Side-chain substitutions in a minibinder against a Flavobacteriaceae stress responsive protein

The surface that this 66-residue minibinder covers on a stress responsive protein from Flavobacteriaceae has two parts: a helical stretch and a neighboring beta strand. All structures and effects on binding described here come from computational prediction, not from measurement in a laboratory.

Target sequence: METTEAACLGRFAHNVYFWFKEPNNEAHRQQMMASCRTLARESQYIQTVHIGTPALSDRDVVDDSFTFSWVVTFANAADQAAYQTEPVHLKFIEEASHLWEKVLVYDSEEINIP

Starting binder sequence: QTFAERARALDDLAKRAAEEGGDVADLERQMRRVKKESPILGFVMALAIARHMLPGVKRFEFDFFN

In silico complex, binder last:
């Protein structure tokens, strides 16, 4: 029997926005990018990743005040929970958190589409 | 004690408090004391409180200066 349905990936979305103490410090930005790349590469739970900076917008409804975004997906809530205490994630916090002034997180789960 | 060990201990503290029906306000007060000494450990504790004691909350915000 042949199936054409894609595997269900990334049903739990973990969207994180960082504001830096010194957002224009290029060395700090390079450090954050390196730390994010390591976390993305080495985590055993992350399924997809987008590491970003604000997209330019003239629209007032678009909040572009953050410095970096970290948009990742997991198979489920349990994997996201395991990720939070994963050694590479704790090392990421230890290395990079001195850069941050504020962190905002939105977590969401994929709706079922029949 | 390493950062990872301390971070896991704070996570376990919040988990145990949730299992025992502990007071969120009491843990948040403890978190603010930890934050005053170490903003990074305060952040880790805030994450643990949100995960274990506030499971219906889908939005988390932490300010390292306040």
């Amino acid at each position: 029997m042949e199936t054409t349905e894609a595997a269900c990936l990334g049903r739990f979305a973990h969207n994180v926005y960082f504001w830096f103490k010194e957002p224009n410090n290029e060395a700090h930005r390079q450090q954050m990018m390196a730390s994010c790349r390591t976390l993305a590469r080495e985590s055993q739970y992350i399924q997809t990743v987008h590491i970003g900076t604000p997209a330019l917008s003239d629209r007032d409804v678009v909040d572009d005040s953050f410095t970096f975004s970290w948009v990742v997906t997991f198979a489920n809530a349990a994997d996201q929970a395991a990720y939070q205490t994963e050694p590479v994630h704790l090392k990421f916090i230890e290395e990079a958190s001195h850069l941050w002034e504020k962190v905002l997180v939105y977590d969401s789960e994929e709706i079922n589409i029949p | 004690q390493t950062f990872a060990e301390r971070a896991r201990a704070l996570d376990d503290l919040a988990k145990r408090a949730a299992e025992e029906g502990g007071d969120v306000a009491d843990l948040e007060r403890q978190m603010r004391r930890v934050k005053k000494e170490s903003p990074i450990l305060g952040f880790v504790m805030a994450l643990a409180i949100a995960r274990h004691m506030l499971p219906g909350v889908k939005r988390f915000e932490f300010d390292f200066f306040n």

The binder's first and third helices face target residues from A81 to S97, while its strand pairs with the target strand from E101 to D107. Each candidate is made from the working design, the best so far, and compared with it.

A7F, in the binder's first helix, is predicted to be very damaging. The small alanine rests against target L90, and with phenylalanine the binder cannot be placed reliably. There is probably too little room for a ring.

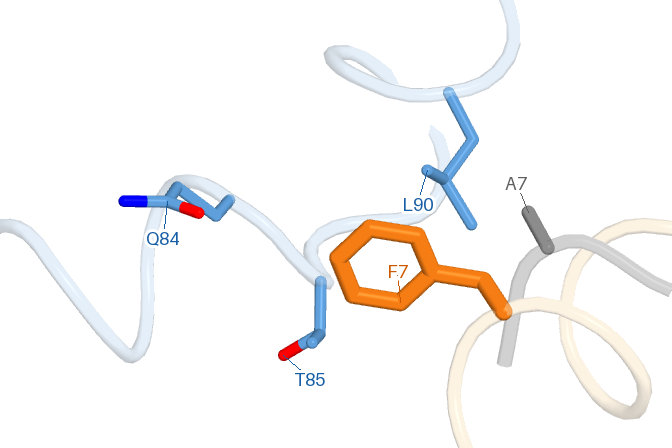
A7F with target Q84, T85 and L90, showing the old side chain in gray, the new in orange and the target in blue. The close-ups each come from a single predicted structure, whose polar contacts are dashed; the description keeps to bonds found in a majority of the models.

R51L, in the third helix, gives a much poorer predicted binder. Arginine touches target A81 and hydrogen-bonds to its backbone, whereas the leucine variant has no dependable pose. Leucine's side chain cannot form hydrogen bonds, and the site may prefer a polar group.

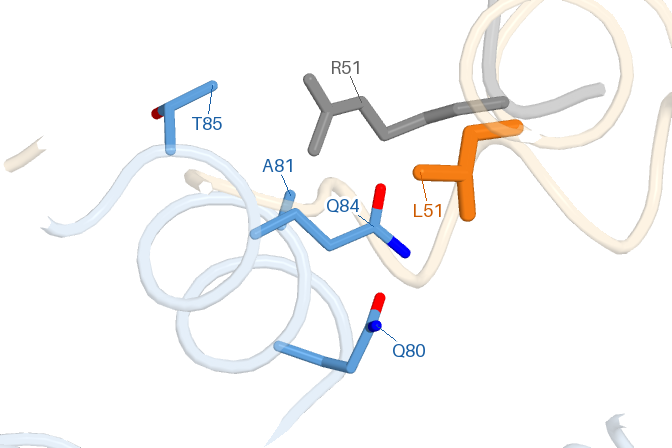
R51L laid onto the working design's pose, near target Q80, A81, Q84 and T85.

In the binder's strand, R59S is computed to be unfavorable. Arginine lies across target L104 and Y106 and hydrogen-bonds to the tyrosine. Serine only touches Y106, probably for lack of reach, and a new contact between binder F64 and target V103 does not compensate.

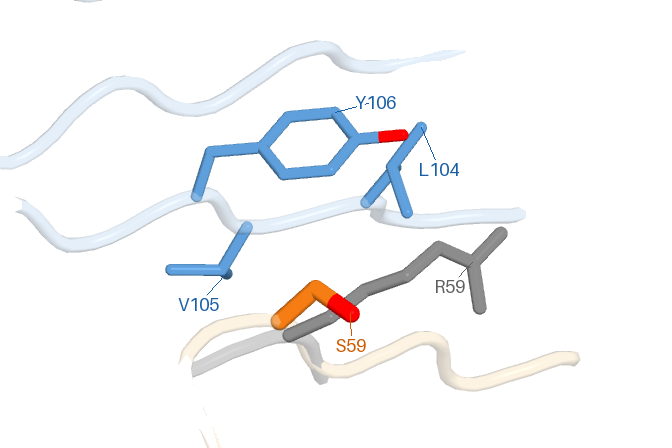
R59S beside target L104, V105 and Y106.

R8H/R59P is expected to be a far weaker binder. Binder R8 normally meets target L90, and R59 meets L104 and Y106, but this candidate yields no trustworthy complex. Proline often distorts strands, though neither substitution is isolated here.

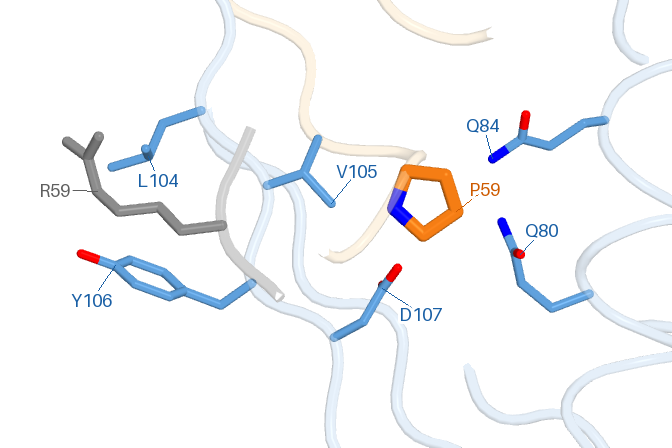
R59P laid onto the working design's pose, near target L104 to D107.

F3Y, in the first helix, is predicted to be deleterious. Phenylalanine sits against target L90, I93 and E94. Tyrosine adds a hydrogen bond to the L90 backbone but leaves I93, while binder D11 and I40 lose target T85 and S97, respectively. Accommodating the hydroxyl may shift the helices.

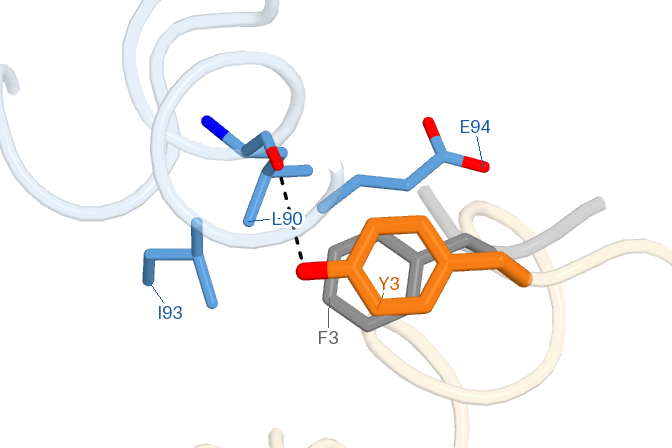
F3Y with target L90, I93 and E94.

At the same position, F3W makes a poorer predicted binder. Tryptophan touches the same target residues as phenylalanine, so the contacts do not explain the result. Its larger ring may fit less comfortably.

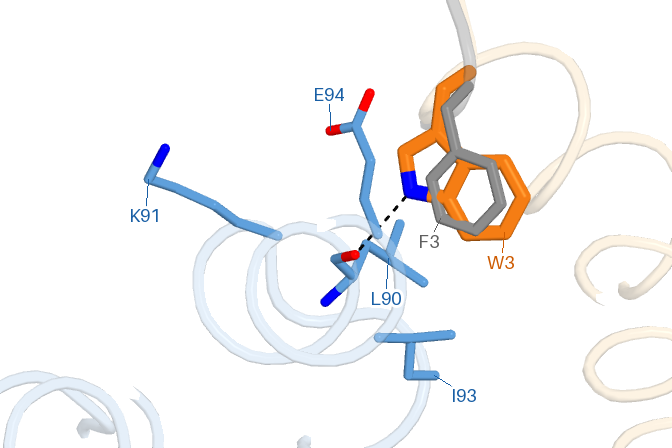
F3W with target L90, K91, I93 and E94.

The strand substitution E61F is computed to be highly unfavorable. Glutamate lies against target K102 and L104 and forms a salt bridge with the lysine. With phenylalanine the binding mode becomes uncertain, plausibly because an uncharged ring cannot replace that pairing.

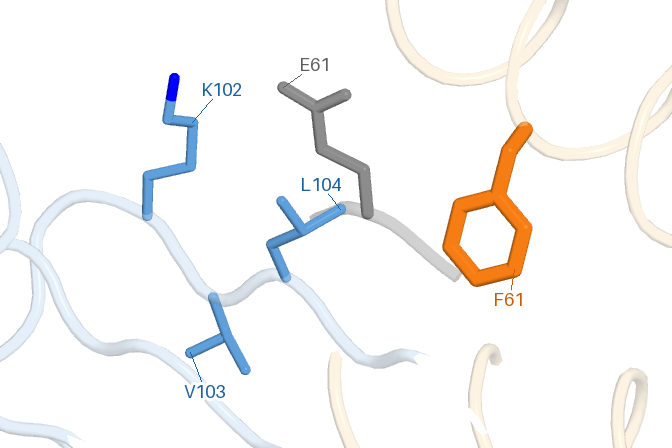
E61F laid onto the working design's pose, beside target K102, V103 and L104.

R51H/F64L is predicted to be strongly deleterious. Histidine still touches target A81 but lacks arginine's hydrogen bond. In the loop after the binder's strand, leucine keeps the backbone bond to target E101 but gives up phenylalanine's packing against W100 and E101. Binder I40 also loses target E94. Either substitution could be responsible.

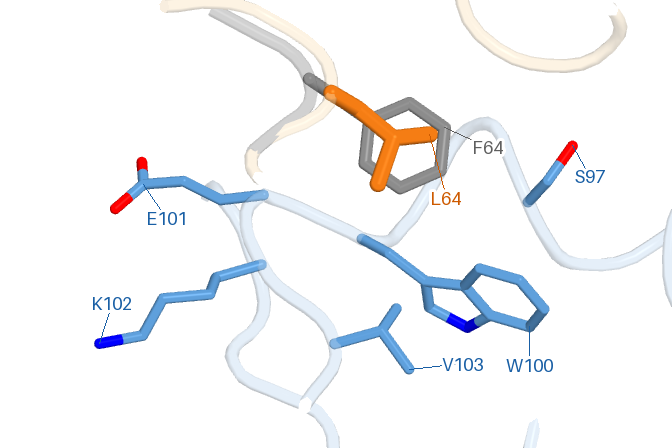
F64L with target S97 and W100 to V103.

Within the strand, R59K/F62L produces a much poorer predicted binder. Binder R59 ordinarily engages target L104 and Y106, and the F62 backbone bonds to V103. Both changes look conservative, yet no reliable pose emerges to show which is at fault.

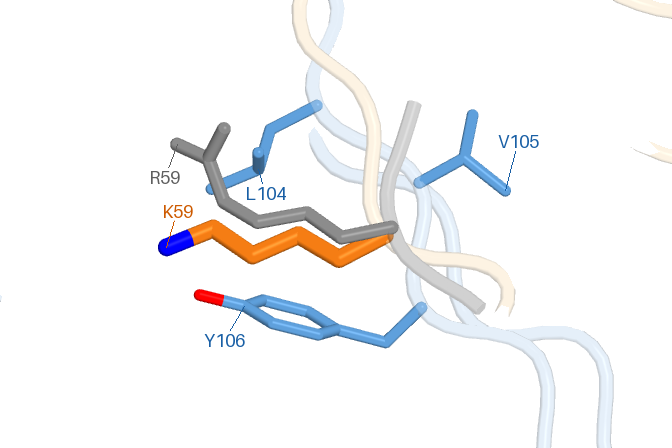
R59K beside target L104, V105 and Y106.

F43Y/F62E is expected to be a much weaker binder. F43, in the third helix, nestles among target I93, W100 and V103, and F62 pairs with the V103 backbone. The variant's placement is unreliable. Adding polar groups near this hydrophobic patch may be costly, but their effects cannot be separated.

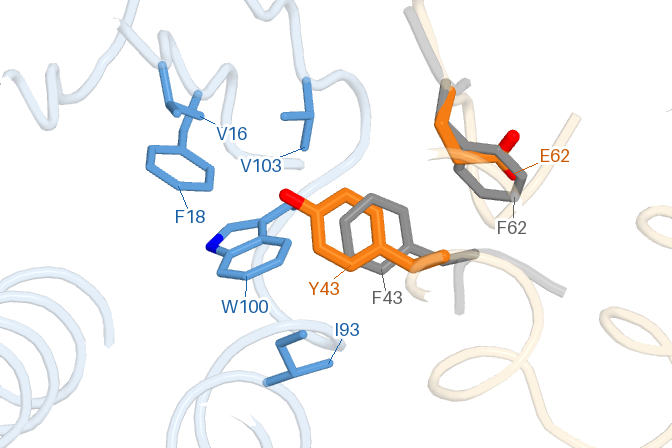
F43Y/F62E with target V16, F18, I93, W100 and V103.

Back in the first helix, A7E is predicted to be severely damaging. Glutamate keeps target L90 and reaches T85, but binder F3 loses I93, R8 loses L90 and D11 loses T85. Together with A7F, this suggests that the helix needs a small residue here to sit close.

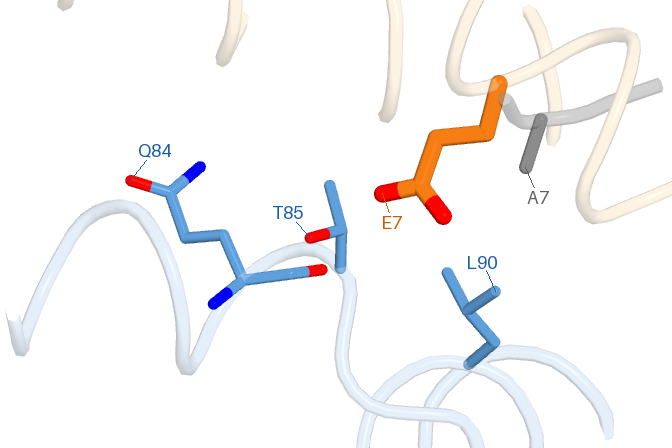
A7E with target Q84, T85 and L90.

D11N/F64H is computed to be unfavorable. Asparagine preserves the contact with target T85, while histidine keeps the backbone bond to E101 without packing against W100 or E101. Binder D63 gains target K102, and F65 trades K21 for W100 and V103. The lost packing echoes F64L and is a plausible cause, although D11N may contribute.

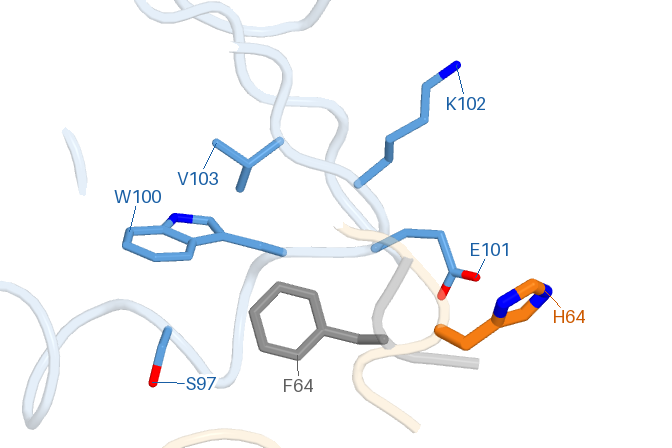
F64H with target S97 and W100 to V103.

R8L, in the first helix, is predicted to be advantageous. Arginine touches only target L90, whereas leucine meets both L90 and T85. A branched hydrophobic side chain probably suits the nonpolar parts of these residues. This candidate becomes the working design.

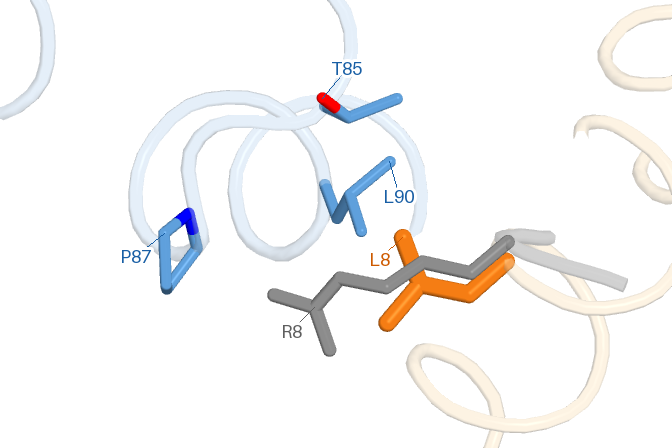
R8L with target T85, P87 and L90.

In the third helix, I40T gives a better predicted binder. Isoleucine leans on target I93, E94 and S97. Threonine retains only S97 but hydrogen-bonds to it, and binder R51 gains a hydrogen bond to target Q84. These polar interactions seem to outweigh the lost packing, and I40T joins R8L in the working design.

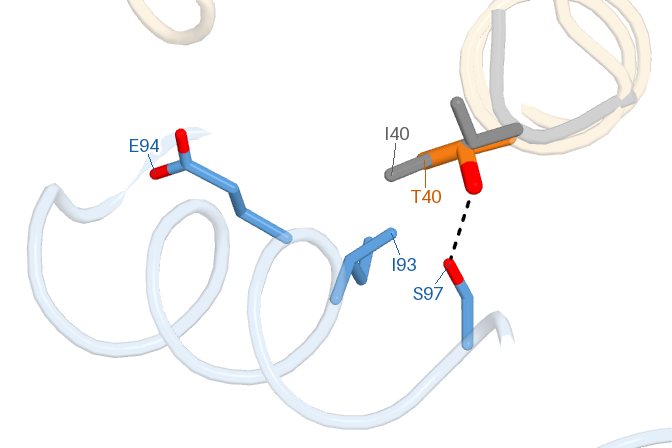
I40T with target I93, E94 and S97.

R59W is computed to be very unfavorable. Tryptophan touches target Y106 but loses the hydrogen bond to it and the contact with L104. Serine loses the same interactions, which suggests that arginine's combination of flexible reach and a polar tip matters more than bulk.

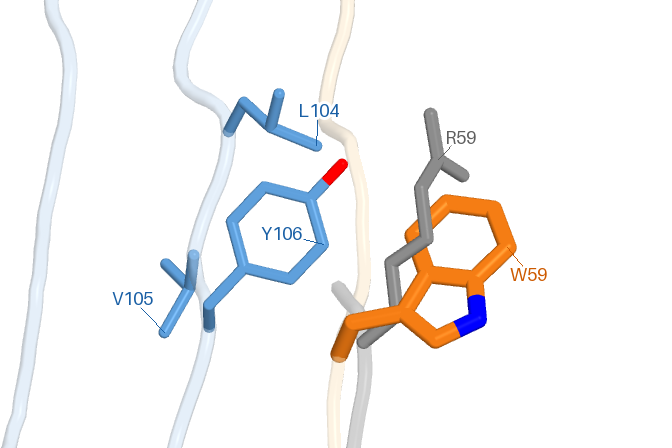
R59W beside target L104, V105 and Y106.

R51Q/K58S is expected to be a stronger binder. Glutamine stays against target A81 but drops arginine's interactions with Q84. In the loop before the strand, serine keeps lysine's backbone bond to target D107. Binder T40 loses its packing against S97 while keeping the hydrogen bond. The contacts do not explain the gain, and neither substitution can take sole credit. Both are carried forward.

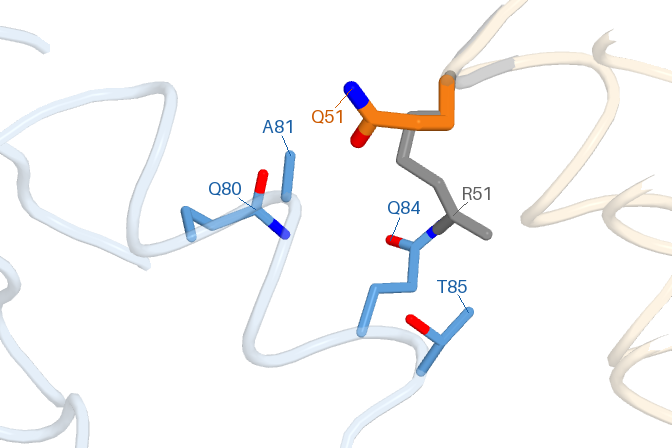
R51Q with target Q80, A81, Q84 and T85.

D63E, in the strand, is predicted to be neutral. Aspartate only grazes target E101 and K102, while the longer glutamate settles against K102. That contact apparently adds little, and the working design keeps D63.

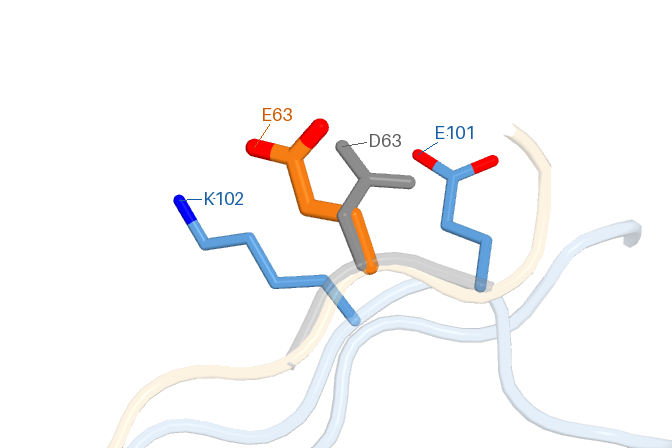
D63E beside target E101 and K102.

The best design overall carries R8L/I40T/R51Q/K58S. It is a far better predicted binder than the starting design, and its interface is modelled with confidence.

Final binder sequence: QTFAERALALDDLAKRAAEEGGDVADLERQMRRVKKESPTLGFVMALAIAQHMLPGVSRFEFDFFN

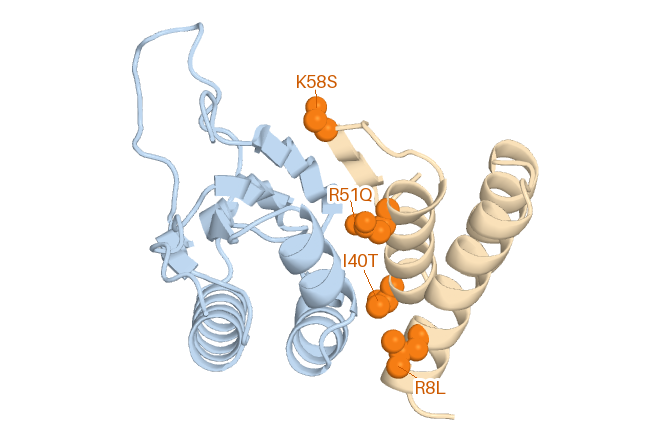
The final complex, with the target pale blue, the binder pale orange and the R8L/I40T/R51Q/K58S side chains as orange spheres.

On the target's helical side, the predictions favor closely fitted nonpolar side chains: binder F3 against L90 and I93, a small A7 beside L90, and L8 across T85 and L90. Binder F43 and V44 also cover I93, with F43 extending to W100 and V103. A small polar T40 suits target S97. Position 51 appears to suit a flexible polar residue, though glutamine is assessed only together with S58.

Along the target strand, the predictions favor backbone pairing through binder positions 58, 60, 62 and 64, with R59 reaching L104 and Y106 and an acidic E61 facing K102. Paired substitutions tentatively support keeping phenylalanine at 43, 62 and 64. The computed outcomes argue against larger rings at 3, bulk or charge at 7, leucine at 51, and replacements that sacrifice the hydrogen bond at 59 or the salt bridge at 61.